The target is L-rhamnose mutarotase from Mediophyceae.

Target sequence: MPRRFFLKATLRPEKEQAYIDEHDNIYPEVSKGLRSAGVINLHIWKEALQLFMLIEMEDDKDLSVFGEGSDYRKSSPRVVEWEDKMATEFHSGWTQIEEIHSSDNWK

Starting minibinder sequence: NPKINYDEADVIRLIRQAEDGEDLRAVVERGADNVREALEAAIANPGLKLYERAAARWMLELWDDKQAQQ

Every structure and outcome here is a computed prediction, and none has been tested in the lab.

## Candidate 1

What do L24I and E61K do to the starting binder, our first reference? They are predicted to be severely damaging. In the reference, L24 on the binder's second helix rests against the target's P77, and E61 on its fourth helix lies against the target's K74. The candidate has no reliable placement on the target. Putting a positive charge beside K74 is a plausible cause, though the branched isoleucine may also fit poorly.

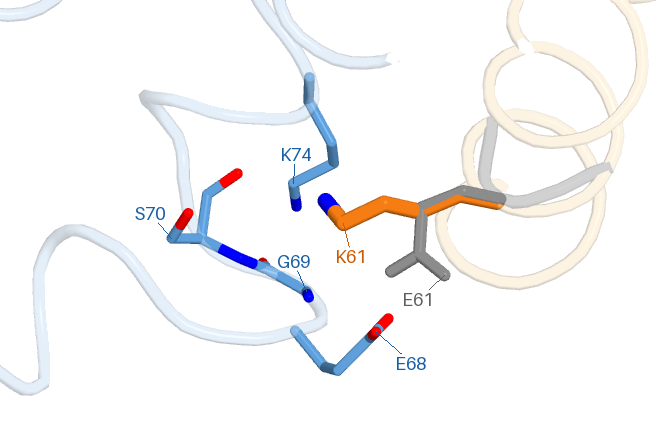
E61K laid onto the reference pose near the target's E68, G69, S70 and K74, with the old side chain gray, the new one orange and target residues blue. Each close-up shows one of several predicted models, with close polar atoms joined by dashes; the text follows the consensus of the predictions, so the two can differ.

## Candidate 2

Is there room on the fourth helix for L50W and A54M? Computed binding goes down sharply, and the reference stays. The binder's L50 lies along the target's E81 and K85, while A54 tucks against the target's V80 and E81. Both replacements are larger, and no convincing complex emerges, so either may be crowding the target helix.

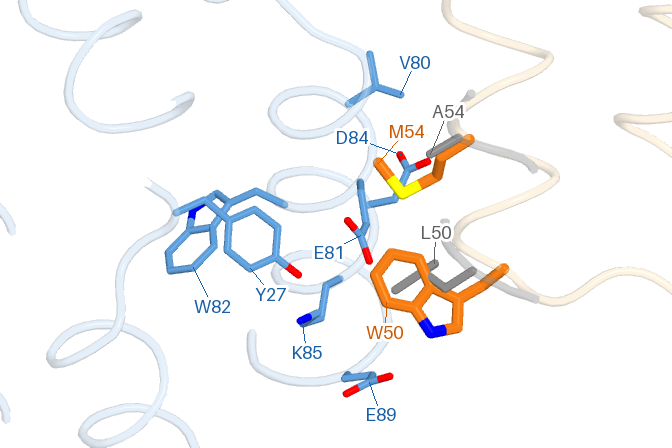
L50W and A54M laid onto the reference pose, with target residues including V80, E81, D84 and K85.

## Candidate 3

How does the binder fare with two new charges, A26E and L50R? The pair is predicted to be advantageous and becomes the reference. Position 26, on the second helix, has no lasting target contact before or after. R50 keeps leucine's contacts with E81 and K85, and adds salt bridges to the target's D84 and E89 and a hydrogen bond to its T88.

Arginine suits this patch, with a long stem to lie along neighboring side chains and a positive tip to meet the acids. It probably drives the gain, although it is not tested alone. Meanwhile, the binder's L24 leaves P77, its R57 loses a salt bridge to D84, and its W58 loses a hydrogen bond to the target's R73 backbone.

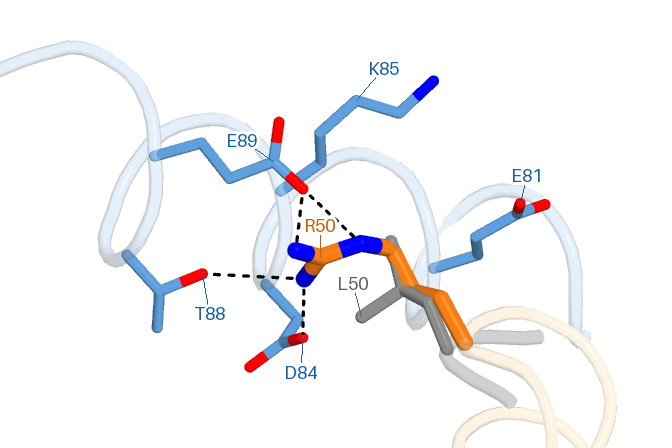
L50R with the target's E81, D84, K85, T88 and E89.

## Candidate 4

What about A9E in the first helix and V35A in the third? Computed binding goes up, and both mutations are carried forward. Neither position touches the target consistently, with either the old or the new side chain, so the contacts do not explain the gain. An effect on the binder's own fold is possible.

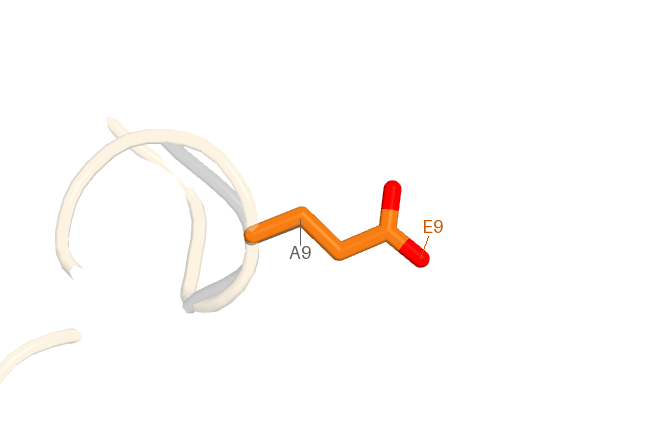
A9E, with no target residue close enough to draw.

## Candidate 5

Can G21Y and A55N replace two of the binder's smallest residues? The prediction is heavy damage. G21 on the second helix and A55 on the fourth each just graze the target's P77, and after the mutations the binder finds no dependable position. Their small size may be what lets the proline approach closely.

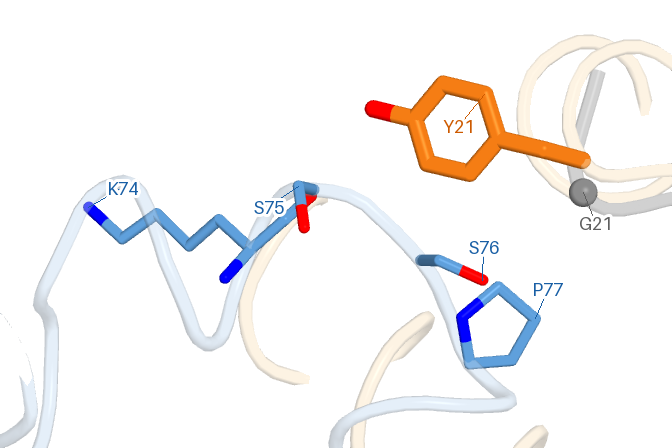
G21Y laid onto the reference pose beside the target's K74, S75, S76 and P77.

## Candidate 6

What happens with Y51L and A55R, a turn apart on the fourth helix? Computed binding drops steeply. The reference's Y51 spreads its ring across the target's P77, R78 and E81, with A55 at the edge of P77. The candidate's placement is uncertain. Leucine lacks tyrosine's flat face, and arginine brings bulk and positive charge near R78, so either could be responsible.

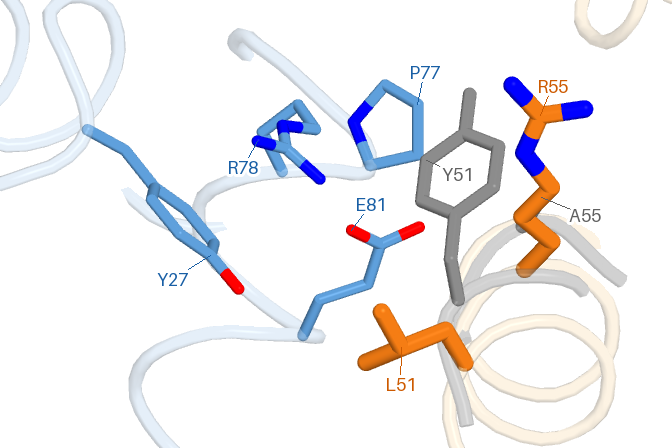
Y51L and A55R with the target's Y27, P77, R78 and E81.

## Candidate 7

Do the larger hydrophobic side chains of A55L and L62F help? They are predicted to be strongly damaging. In the reference, A55 only brushes P77, and L62, further along the same helix, only brushes the target's K74. Enlarging both leaves no trustworthy binding pose. A light contact evidently need not mean there is space to fill.

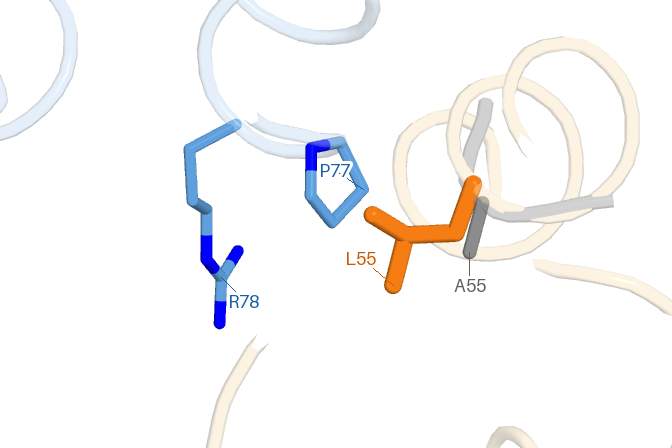
A55L laid onto the reference pose near the target's P77 and R78.

## Candidate 8

How does the fourth helix cope with Y51F and W58L? Computed binding falls a long way. F51 keeps tyrosine's contacts with P77, R78 and E81. The binder's W58 had covered the target's K74, S76, P77 and V80 while hydrogen bonding to the K74 backbone. L58 loses both V80 and that bond, as expected of a smaller side chain with no donor.

The binder's R25 picks up a bond to the K74 backbone, while its D65 stops nestling against K74. Losing tryptophan is the more visible change, but Y51F may contribute too.

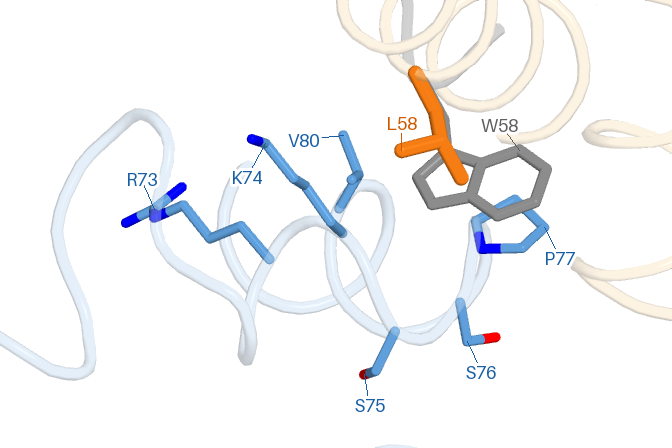
W58L with the target's R73, K74, S75, S76, P77 and V80.

## Candidate 9

And if Y51F is paired with A55E? This combination is also predicted to be very damaging. No clear pose remains to show Y51's old contacts with P77, R78 and E81. Glutamate might seem a good partner for the target's R78, but it is much larger than the alanine beside P77, and burying its charge could be costly. The missing tyrosine hydroxyl is another suspect.

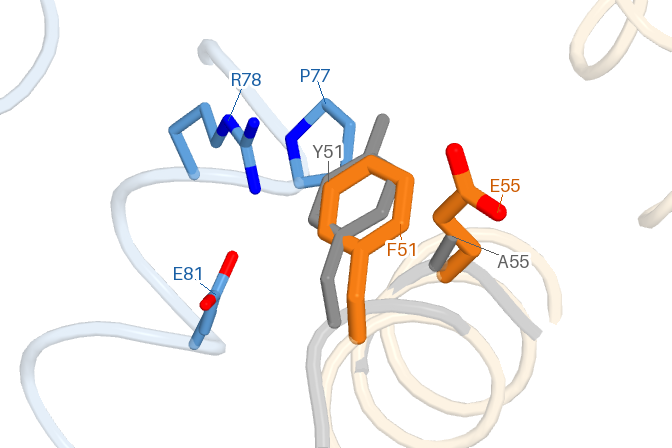
Y51F and A55E with the target's P77, R78 and E81.

## Candidate 10

Can R50Q and Y51E stand in for two neighboring binder residues? Computed binding goes down by a wide margin, and the complex is no longer credibly modelled. Glutamine cannot make R50's salt bridges to D84 and E89. Glutamate removes the ring lying over P77 and puts a negative charge near the target's E81. Both look like poor matches for this surface.

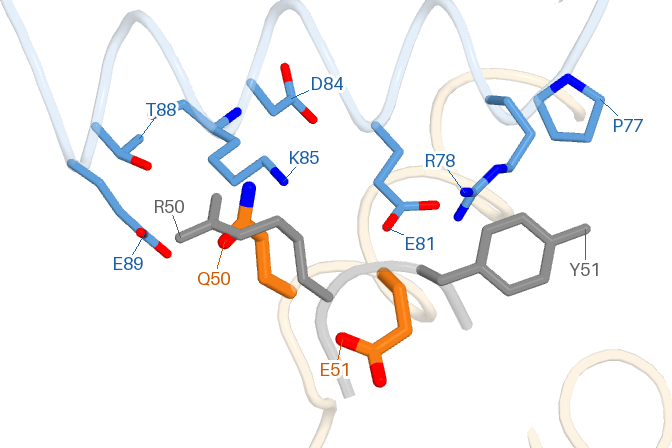
R50Q and Y51E with the target's P77, R78, E81, D84, K85, T88 and E89.

## Candidate 11

Does it matter if G31A and A32G shift a glycine along a binder loop? The swap is predicted to be advantageous, giving a new reference. Neither position holds a contact with the target before or after, so the interface offers no direct explanation. Glycine allows backbone angles that alanine disfavors, and moving it may ease the turn between the second and third helices.

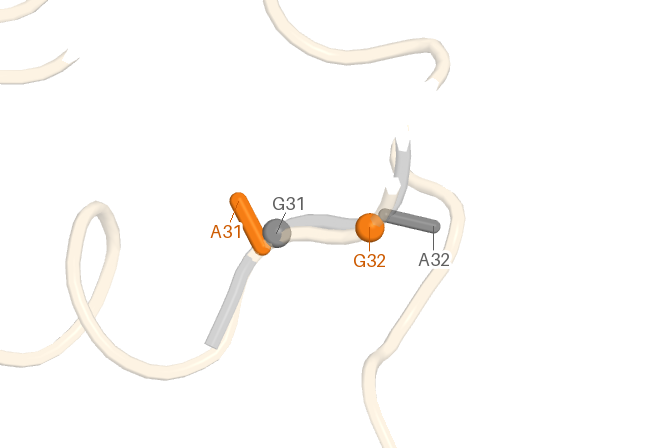
G31A and A32G, with no target residue near enough to show.

## Candidate 12

What follows from G21S and R50A? Computed binding goes down substantially. S21 sits more fully against P77 than glycine did, but A50 loses touch with the target. Gone are arginine's contacts with E81 and K85, its salt bridge to D84 and its hydrogen bond to T88.

Elsewhere in the binder, R57 pairs with D84, R25 bonds to the K74 backbone and L62 settles against K74. These gains do not compensate, which suggests that R50 matters, though serine could share the blame.

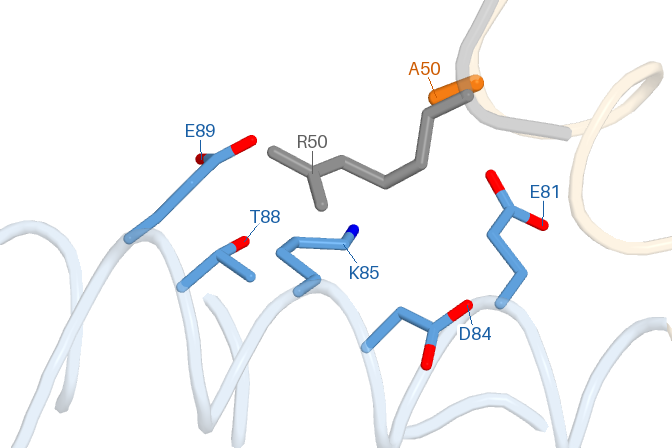
R50A with the target's E81, D84, K85, T88 and E89.

## Candidate 13

How do R25N and W58Y perform together? They are predicted to do serious damage. R25, on the second helix, had skimmed the target's K74 and S75, and the shorter asparagine makes no stable contact. Y58 still covers K74, S76, P77 and V80, but lacks the hydrogen bond to the K74 backbone.

The binder's L24 returns to P77, while its E61 comes close to the like-charged E68 of the target. As with leucine at 58, the lost bond accompanies a large drop, hinting that tryptophan's ring NH is valuable.

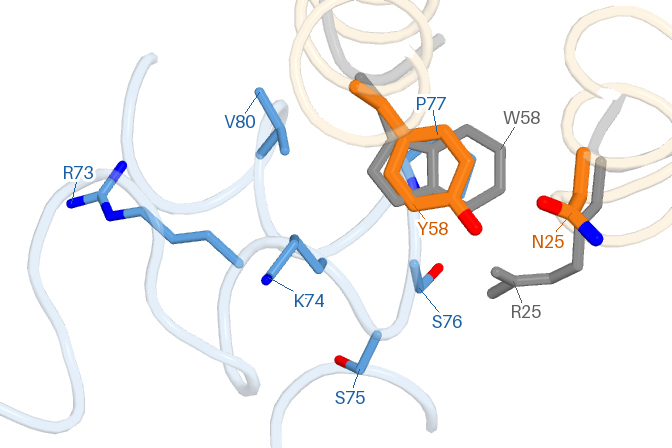
W58Y and R25N with the target's R73, K74, S75, S76, P77 and V80.

## Candidate 14

What comes of combining Y51L with A55P? Computed binding plunges, with no well-defined pose. The ring that met P77, R78 and E81 is removed again. Proline is compact, but it cannot donate a backbone hydrogen bond, so it may distort the fourth helix just where that helix passes the target's P77.

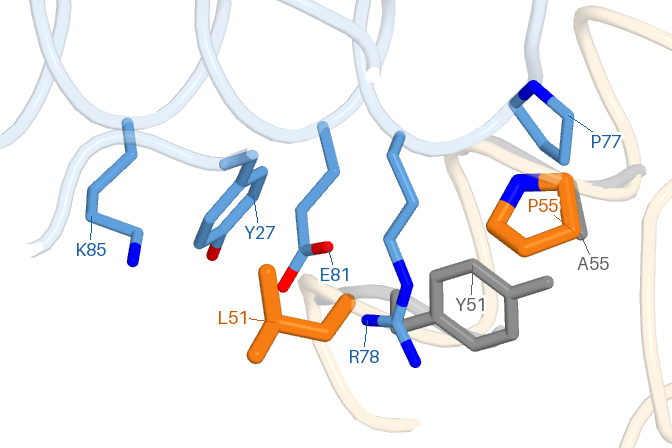
Y51L and A55P laid onto the reference pose, with the target's Y27, P77, R78, E81 and K85.

## Candidate 15

Can the binder be trimmed with Y51F and L62A? The trimming is predicted to be highly damaging. F51 still meets P77, R78 and E81, and A62 gives up only a faint contact with K74. These contacts do little to explain so large a drop. The tyrosine hydroxyl may matter, or L62 may support the binder's own core.

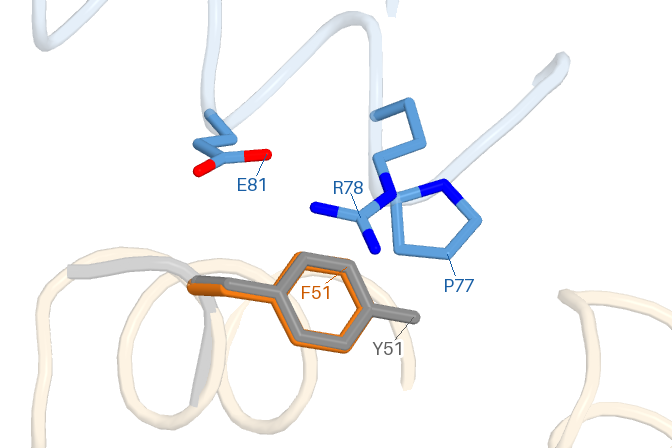
Y51F with the target's P77, R78 and E81.

## Candidate 16

What is the effect of G21R and A54S? Computed binding goes far down, and the binder has no reliable placement. Arginine adds a long, charged side chain where glycine just cleared P77. Serine brings a polar hydroxyl where alanine fitted against V80 and E81. Crowding at 21 or a poorer hydrophobic fit at 54 could account for the result.

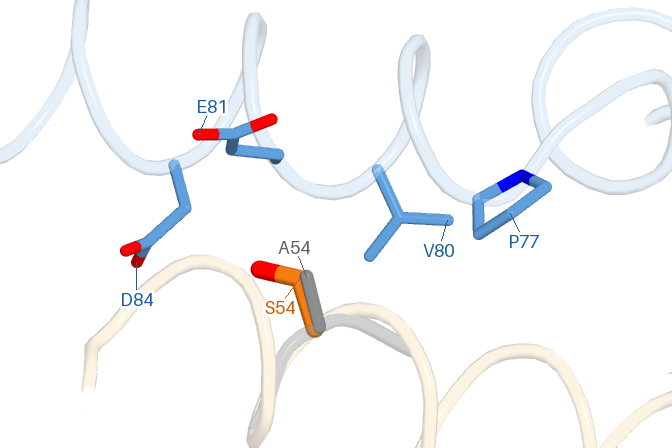
A54S laid onto the reference pose with the target's P77, V80, E81 and D84.

## Candidate 17

Where do R50S and L62D leave the binder? They are predicted to be severely damaging, and the reference is unchanged. Serine is too short to reproduce R50's reach to D84 and T88. Aspartate could in principle pair with K74, which L62 lightly touches, but it is a poor helix former and removes a hydrophobic side chain. No convincing pose emerges to tell these effects apart.

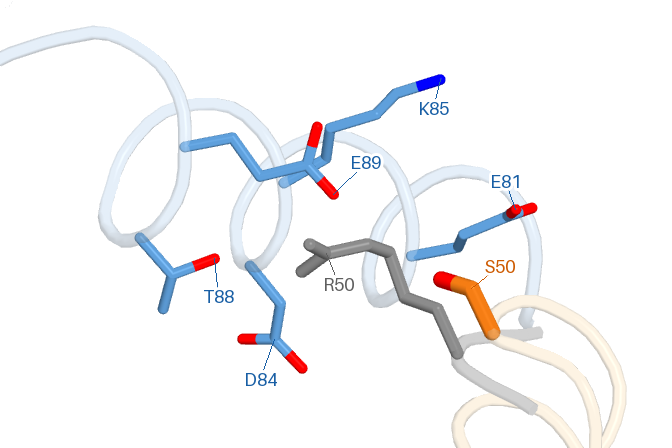
R50S with the target's E81, D84, K85, T88 and E89.

## What this target wants

The best design is candidate 11, which carries A9E, A26E, G31A, A32G, V35A and L50R. Its computed binding is far better than the starting design's, and its interface is modelled with confidence.

Final sequence: NPKINYDEEDVIRLIRQAEDGEDLREVVERAGDNAREALEAAIANPGLKRYERAAARWMLELWDDKQAQQ

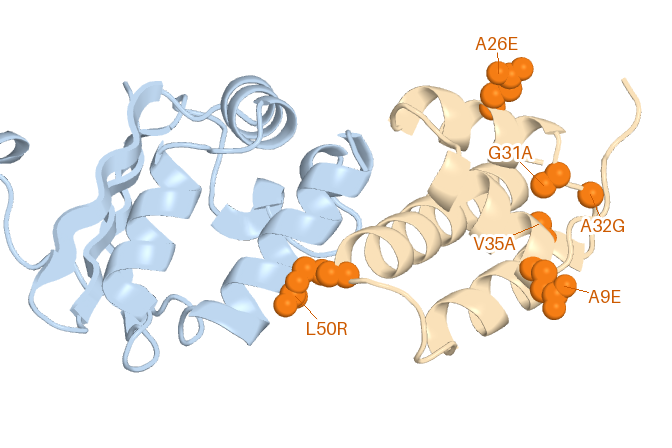
The whole final complex, with the target pale blue, the binder pale orange and side chains that differ from the start as orange spheres.

The predictions favor an interface carried by the binder's fourth helix. Position 50 suits arginine, which lies along the target's E81 and K85, pairs with D84 and hydrogen bonds to T88. Position 51 suits tyrosine over P77, R78 and E81, and position 54 a small alanine against V80 and E81. At 58, tryptophan both covers the patch from K74 to V80 and bonds to the K74 backbone. The acidic E61 and D65 flank K74, with D65 forming a salt bridge.

The predictions argue against enlarging G21, A54 or A55, shortening R50, replacing Y51, W58 or L62, and putting a positive charge at 61. Because mutations came in pairs, these warnings are inferences rather than verdicts on single residues. Positions away from the target also deserve attention, since some computed gains come from residues with no lasting contact at all.